Design review of a minibinder against an HTH domain-containing protein

This site on an HTH domain-containing protein is largely hydrophobic, with leucine, methionine and aromatic side chains spread over helices and loops, and a few charged and polar groups among them. A binder has to cover that uneven, oily surface without cutting the polar groups off from water or another partner.

Target sequence: MPKRYFERLQTIDYLIRIKGTGKPAHLAKRLRISERTLFEFLKMMKELGAPIAYDRYKESYYYSEKGGFNIRFVKNLTLALIALQGMFTNISFLLP

The starting design is a 64-residue minibinder with two helices: DESKLDRLLRDLLQTAAAYMRELREGARTLSREEFEALAERAARRIHRMIREVLAQMEREARAQ

Here is the predicted structure of the unmutated complex.
């Protein structure tokens, strides 16, 4: 089977960028995953720095800050891995 | 059913997310020495997992 996990991540990122996710239940159904699995994706993305918020009027997740998900090279898995490696190489910036 | 590549990628991203949470908490609660040790452990683990994903990508590309 193709890379379903990465493809789902790409789809979530794209829909957030265009503010077209719908409510959590609808997004989960579109992705053919449970809401629990959707929330795990969203939590993981947030922990990795994605500024995800929810707009009740548009009924969509969106990125509240410019830049979006740091692994925005999601169409190319190799570039995503390079970005992730860089994140952990520069971790000392978290120190006060 | 997840492919092996999907499983390795999911494991990598979930592990990286967990370490980022620990490091953010540790930046406020650990001594500098303890924080740097945690950061080094995280970097080594993540780099190892990235290499595993890259190796799996190579194996799948050769099989096509």
């Amino acid at each position: 089977m193709p890379k379903r996990y990465f493809e789902r991540l790409q789809t979530i990122d794209y829909l957030i960028r265009i503010k077209g996710t719908g409510k959590p239940a609808h997004l989960a159904k579109r992705l053919r995953i449970s809401e629990r699995t959707l929330f795990e994706f969203l939590k993981m993305m947030k922990e990795l720095g994605a500024p995800i918020a929810y707009d009740r009027y548009k009924e969509s997740y969106y990125y509240s800050e410019k830049g979006g998900f740091n692994i925005r090279f999601v169409k190319n898995l190799t570039l995503a891995l390079i970005a992730l490696q860089g994140m952990f190489t520069n971790i000392s910036f978290l120190l006060p | 059913d997840e492919s092996k590549l999907d499983r390795l990628l999911r494991d990598l991203l979930q592990t990286a997310a967990a370490y980022m949470r620990e490091l953010r908490e540790g930046a406020r609660t650990l001594s500098r020495e303890e924080f740097e040790a945690l950061a080094e452990r995280a970097a080594r683990r993540i780099h190892r997992m990235i290499r595993e994903v890259l190796a799996q990508m190579e194996r799948e590309a050769r099989a096509q």

Every structure and effect on binding described here is computed, presumably a reasonable guess by a structure prediction model, and none is measured. Each trial applies its replacements to the current lead, the best design up to that point, and is compared with it.

Trial 1. A43R is predicted to boost binding over the starting design and is carried forward. In helix 2, the binder's A43 only grazes target F88, while arginine reaches lightly to both F88 and T89. The longer side chain may help cover this patch, though such faint contacts explain little.

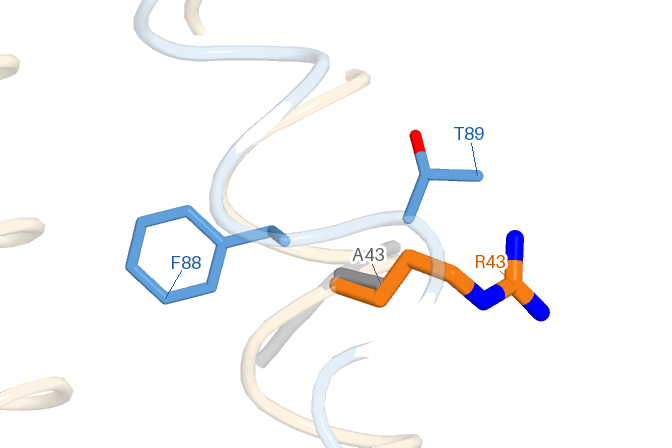
A43R beside target F88 and T89, with the old side chain in gray, the new one in orange and target residues in blue. Only one of the repeated predictions is pictured each time, with dashes for its possible hydrogen bonds; the text goes by what most predictions agree on, which may be fewer bonds.

Trial 2. R24Y+R32M is expected to be a weaker binder, and the current lead stands. In helix 1, binder R24 donates a hydrogen bond to the backbone of target E47; tyrosine gives this up and merely brushes target L94. In helix 2, methionine rests against target L95 as R32 does, and elsewhere binder D6 loses contact with target K3. The missing hydrogen bond is a plausible cause, but neither replacement is tested alone.

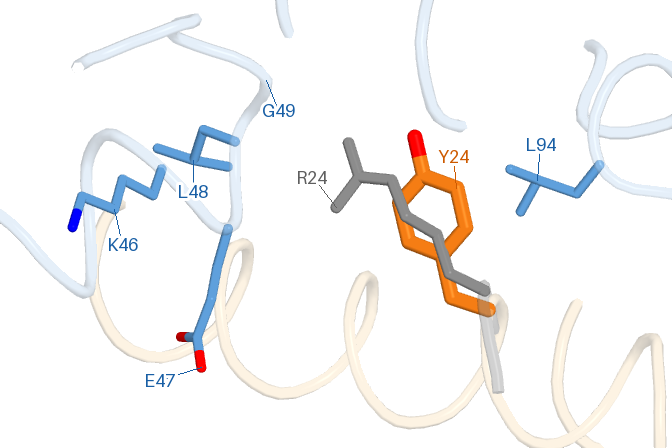
R24Y with target K46, E47, L48, G49 and L94.

Trial 3. M20V+A42M+H47Q is predicted to diminish binding and is dropped. Binder M20, in helix 1, lies against target M87, F88 and I91, whereas the shorter valine meets only L94. In helix 2, position 42 loses its packing with target F88, and the contact of position 47 with target Q85 fades. Binder R24 also moves its backbone hydrogen bond from target E47 to L94. Poorer hydrophobic coverage probably matters, although no single replacement can be blamed.

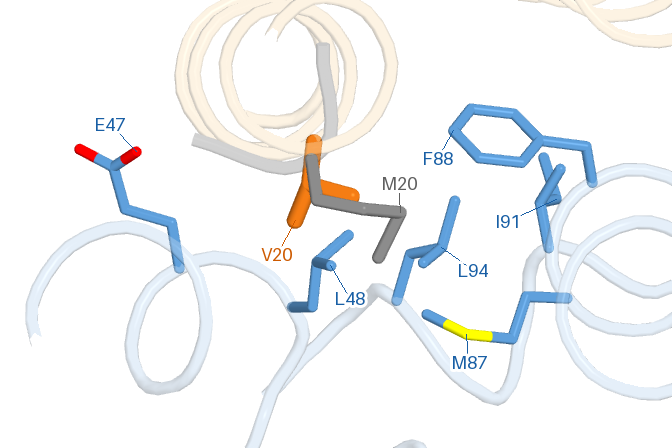
M20V among target E47, L48, M87, F88, I91 and L94.

Trial 4. A17L is expected to make a much weaker binder and is not kept. Binder A17, in helix 1, nestles against target M44, E47 and L48. The leucine variant cannot be placed reliably on the target, so its contacts are unknown. A space suited to a methyl group probably cannot take leucine without pushing the helix away.

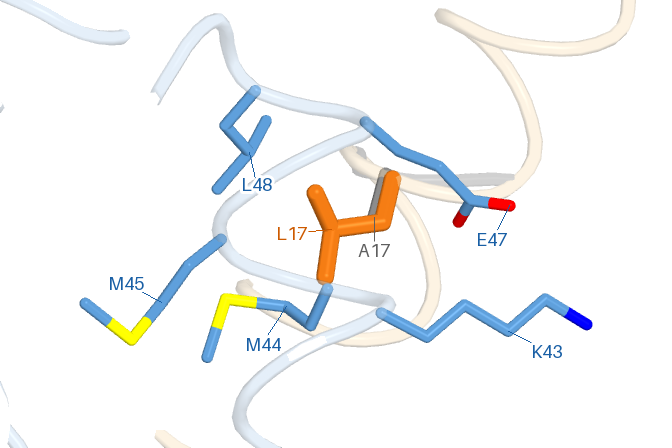
A17L laid onto the current lead's pose, near target M44, E47 and L48.

Trial 5. L13F+A18E gives what is expected to be a stronger binder, which becomes the current lead. Both positions are in helix 1. Binder L13 contacts target Y5, M44 and F73; phenylalanine keeps Y5 and M44 and trades F73 for target L9 and L84. Position 18 only skims target E47 before and after. The contacts suggest that a broad aromatic ring fills this hydrophobic patch better, though its effect is not separated from that of A18E.

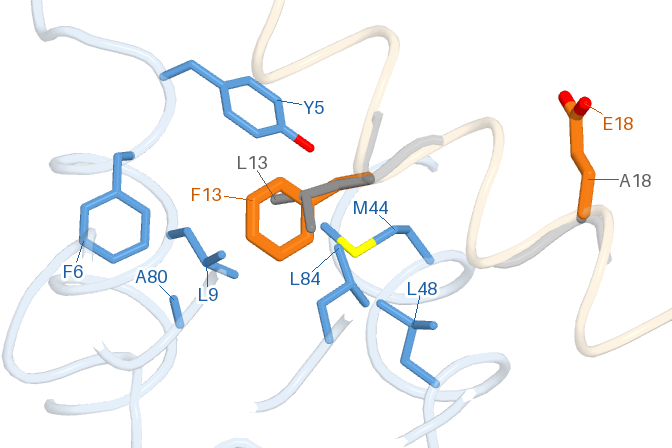
L13F+A18E with target Y5, F6, L9, M44 and L84.

Trial 6. H47P leaves predicted binding about the same and is not adopted. In helix 2, binder H47 makes glancing contact with target Q85, and proline sits more snugly against it. Target I91 gains a contact with binder A39 and loses one with binder M20. Proline usually strains a helix, but no net cost shows here.

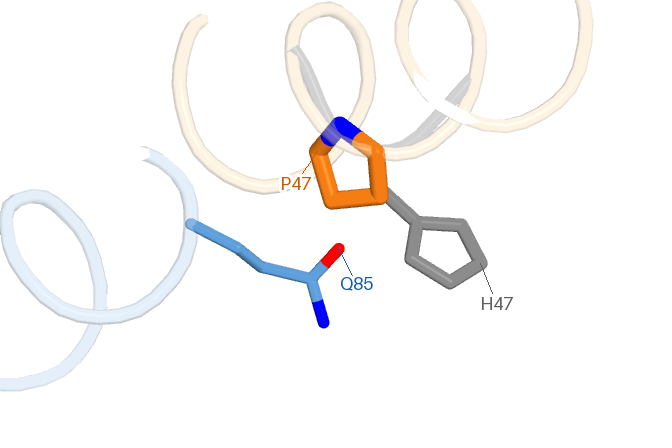
H47P beside target Q85.

Trial 7. L12N is predicted to diminish binding greatly, so leucine stays. Binder L12, in helix 1, lies against target L84, and with asparagine no dependable bound arrangement emerges. A shorter, polar amide is costly to strip of water and finds no hydrogen-bond partner in a leucine side chain, which likely explains the loss.

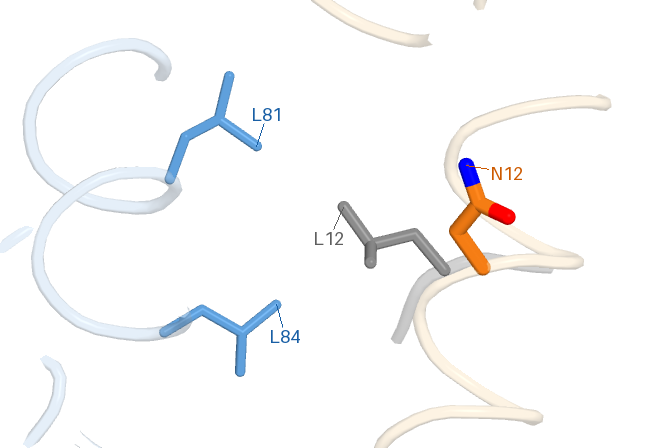
L12N laid onto the current lead's pose, near target L81 and L84.

Trial 8. With R43H+H47A, expected binding is essentially unchanged, and the current lead stands. In that lead, binder R43 both leans on target F88 and hydrogen-bonds to its backbone; histidine retains only the packing. Alanine at 47 gives up the faint contact with target Q85. Neither lost interaction seems essential, unless the replacements offset each other.

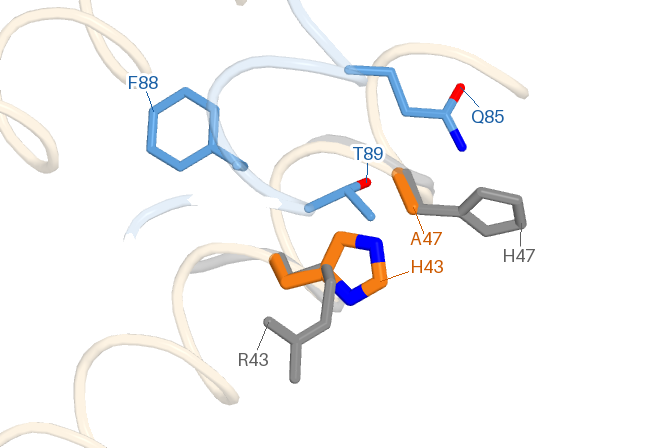
R43H+H47A with target Q85, F88 and T89.

Trial 9. Q14L+A16Y is expected to be a far weaker binder and is set aside. In helix 1, binder Q14 touches target M44, and A16 sits against target L84 and F88. The variant has no trustworthy placement from which to read new contacts. Tyrosine may be too bulky for the alanine's space, but losing the glutamine could also be responsible.

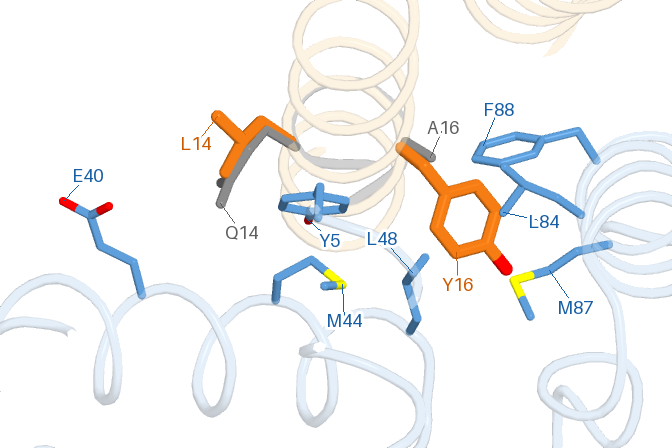
Q14L+A16Y laid onto the current lead's pose, near target E40, M44, L84 and F88.

Trial 10. L5V+Q14L+A16V is predicted to diminish binding sharply and is discarded. Binder L5, early in helix 1, has no consistent target partner in the current lead, while Q14 meets target M44 and A16 meets target L84 and F88. Again the complex cannot be modelled with confidence. Valine is wider than alanine and less suited to a helix, but Q14L, shared with trial 9, is an equally possible cause.

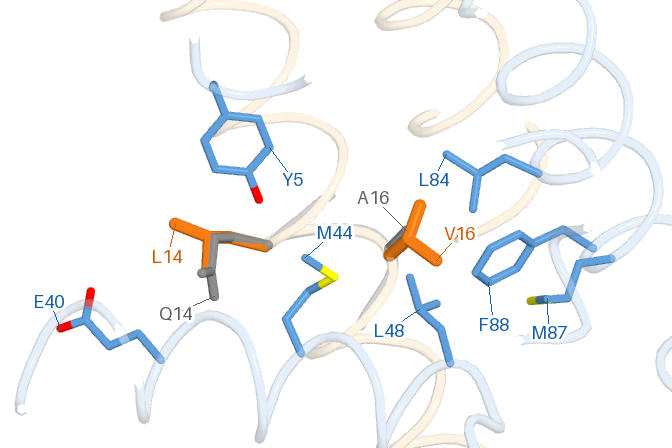
Q14L+A16V laid onto the current lead's pose, near target E40, M44, L84 and F88.

Trial 11. H47A alone makes no clear difference to predicted binding and is not kept. Alanine, like histidine, only brushes target Q85, and target I91 again exchanges binder M20 for A39. Together with trials 6 and 8, this suggests that the histidine side chain contributes little.

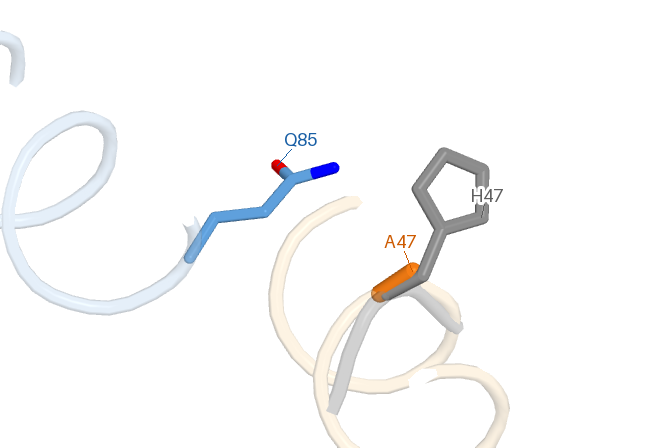
H47A beside target Q85.

Trial 12. A27M is expected to bind about as well as the current lead, which stays. Binder A27, late in helix 1, contacts target L94, and methionine extends to L95 as well. The added hydrophobic contact may only repay the cost of restraining a flexible side chain.

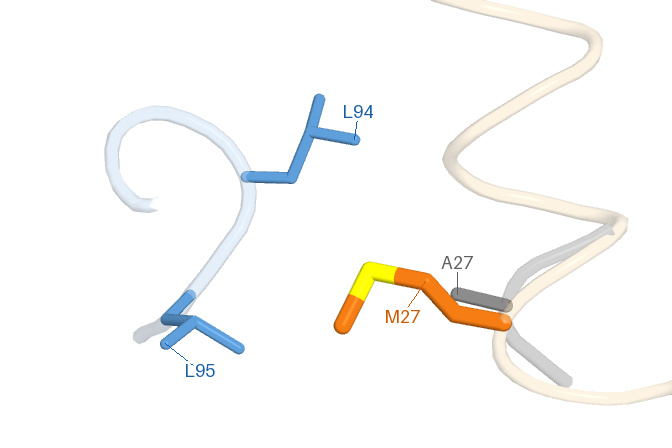
A27M with target L94 and L95.

Trial 13. For Q14L+M20F, the prediction is a much weaker binder, and neither replacement is retained. Binder Q14 rests on target M44, and M20 fits among target M87, F88 and I91; the variant's position on the target is uncertain. A rigid ring may not fit where methionine can bend. However, Q14L is also present in trials 9 and 10 and could account for all three losses.

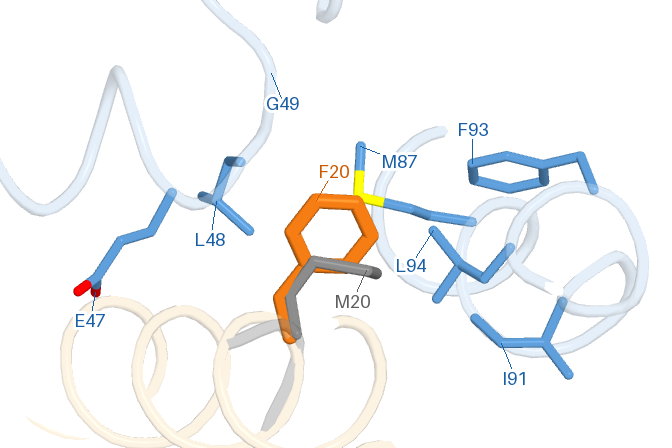
M20F laid onto the current lead's pose, near target L48, M87, I91 and L94.

Trial 14. V53F neither boosts nor diminishes predicted binding appreciably, so valine stays. In helix 2, binder V53 contacts target L81, and phenylalanine adds target P2 and L77. Binder L5 and D6 also gain contacts at the target's N terminus, but binder A16 parts from target L84 and binder I50 from target L81. The ring appears to redistribute packing without improving it.

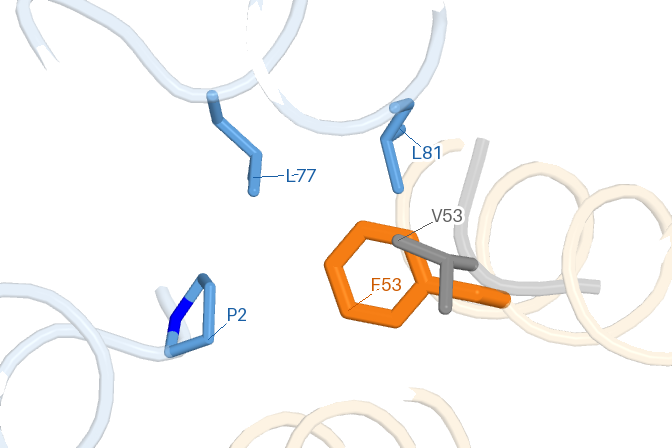
V53F with target P2, L77 and L81.

Trial 15. D1P+H47P+L54R is predicted to boost binding, and all three replacements are carried forward. Binder position 1, in the terminal loop, has no stable target contact either way, and position 47 loses its light touch on target Q85. In helix 2, R54 lies against target L81 as leucine does, presumably through its hydrocarbon stem. Binder A39 gains target I91, while binder M20 loses it and binder A16 loses target L84. These contacts do not explain the gain; H47P alone is neutral in trial 6, which points to the other replacements or the combination.

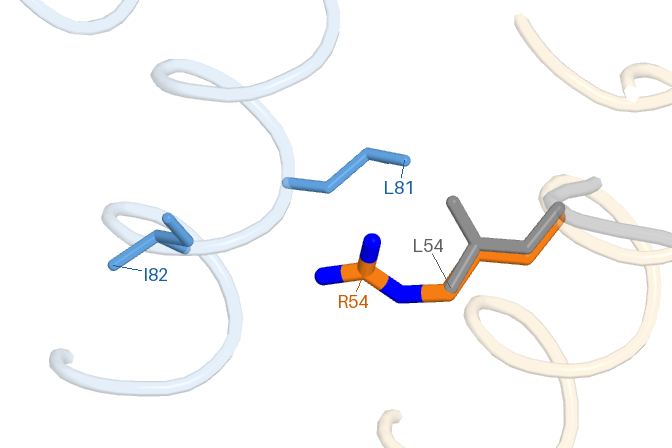
L54R beside target L81 and I82.

Trial 16. A27G is expected to yield a weaker binder and is not adopted. Glycine removes the methyl group with which binder A27 touches target L94. Binder L23 also loses target F88, although binder A16 regains target L84. Since methionine is tolerated here, the position seems to need a side chain, whether for packing or for keeping helix 1 rigid.

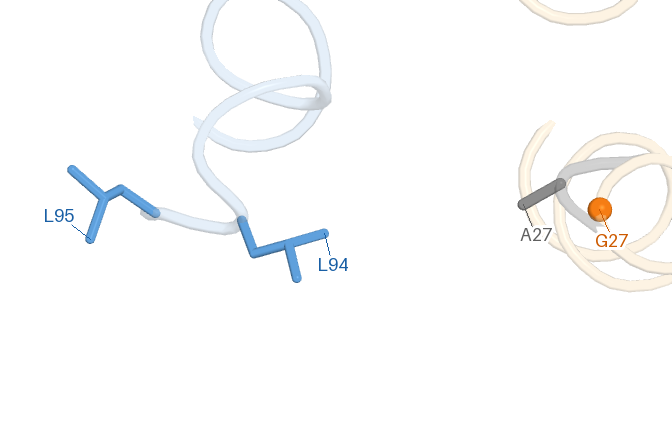
A27G with target L94 and L95.

The best design overall comes from trial 15 and carries D1P+L13F+A18E+A43R+H47P+L54R. It is expected to be a much stronger binder than the start, and its interface is modelled with confidence.

Final sequence: PESKLDRLLRDLFQTAAEYMRELREGARTLSREEFEALAERARRRIPRMIREVRAQMEREARAQ

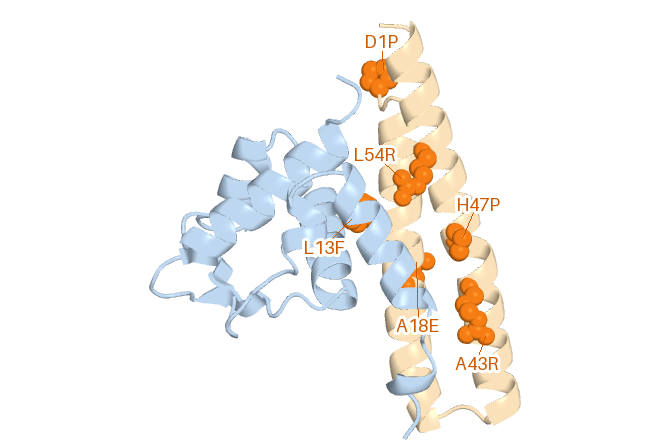
The whole final complex, with the target in pale blue, the binder in pale orange and side chains that differ from the start as orange spheres.

The predictions favor a closely fitted hydrophobic face on binder helix 1. That means leucine at 12 against target L84, a small alanine at 17 against target M44, E47 and L48, and probably phenylalanine at 13 among target Y5, F6, L9, M44 and L84. Position 27 accepts alanine or methionine beside target L94. Binder Q14, A16 and M20 are safest retained, although the evidence comes only from combined replacements. Polar anchors flank this face: binder D6 hydrogen-bonds to the backbone of target R4 and Y5, while binder R21 and R24 hold target E47 by a salt bridge and a backbone hydrogen bond, respectively.

Binder helix 2 covers target L77, L81, F88, I91 and L95 with mostly nonpolar side chains and appears more tolerant. Arginine is favored over alanine at 43, where histidine may serve too, and positions 47 and 53 allow some variety. The predictions argue against bulk at 17, a polar amide at 12 and glycine at 27, and less certainly against leucine at 14, larger residues at 16, valine or phenylalanine at 20 and tyrosine at 24.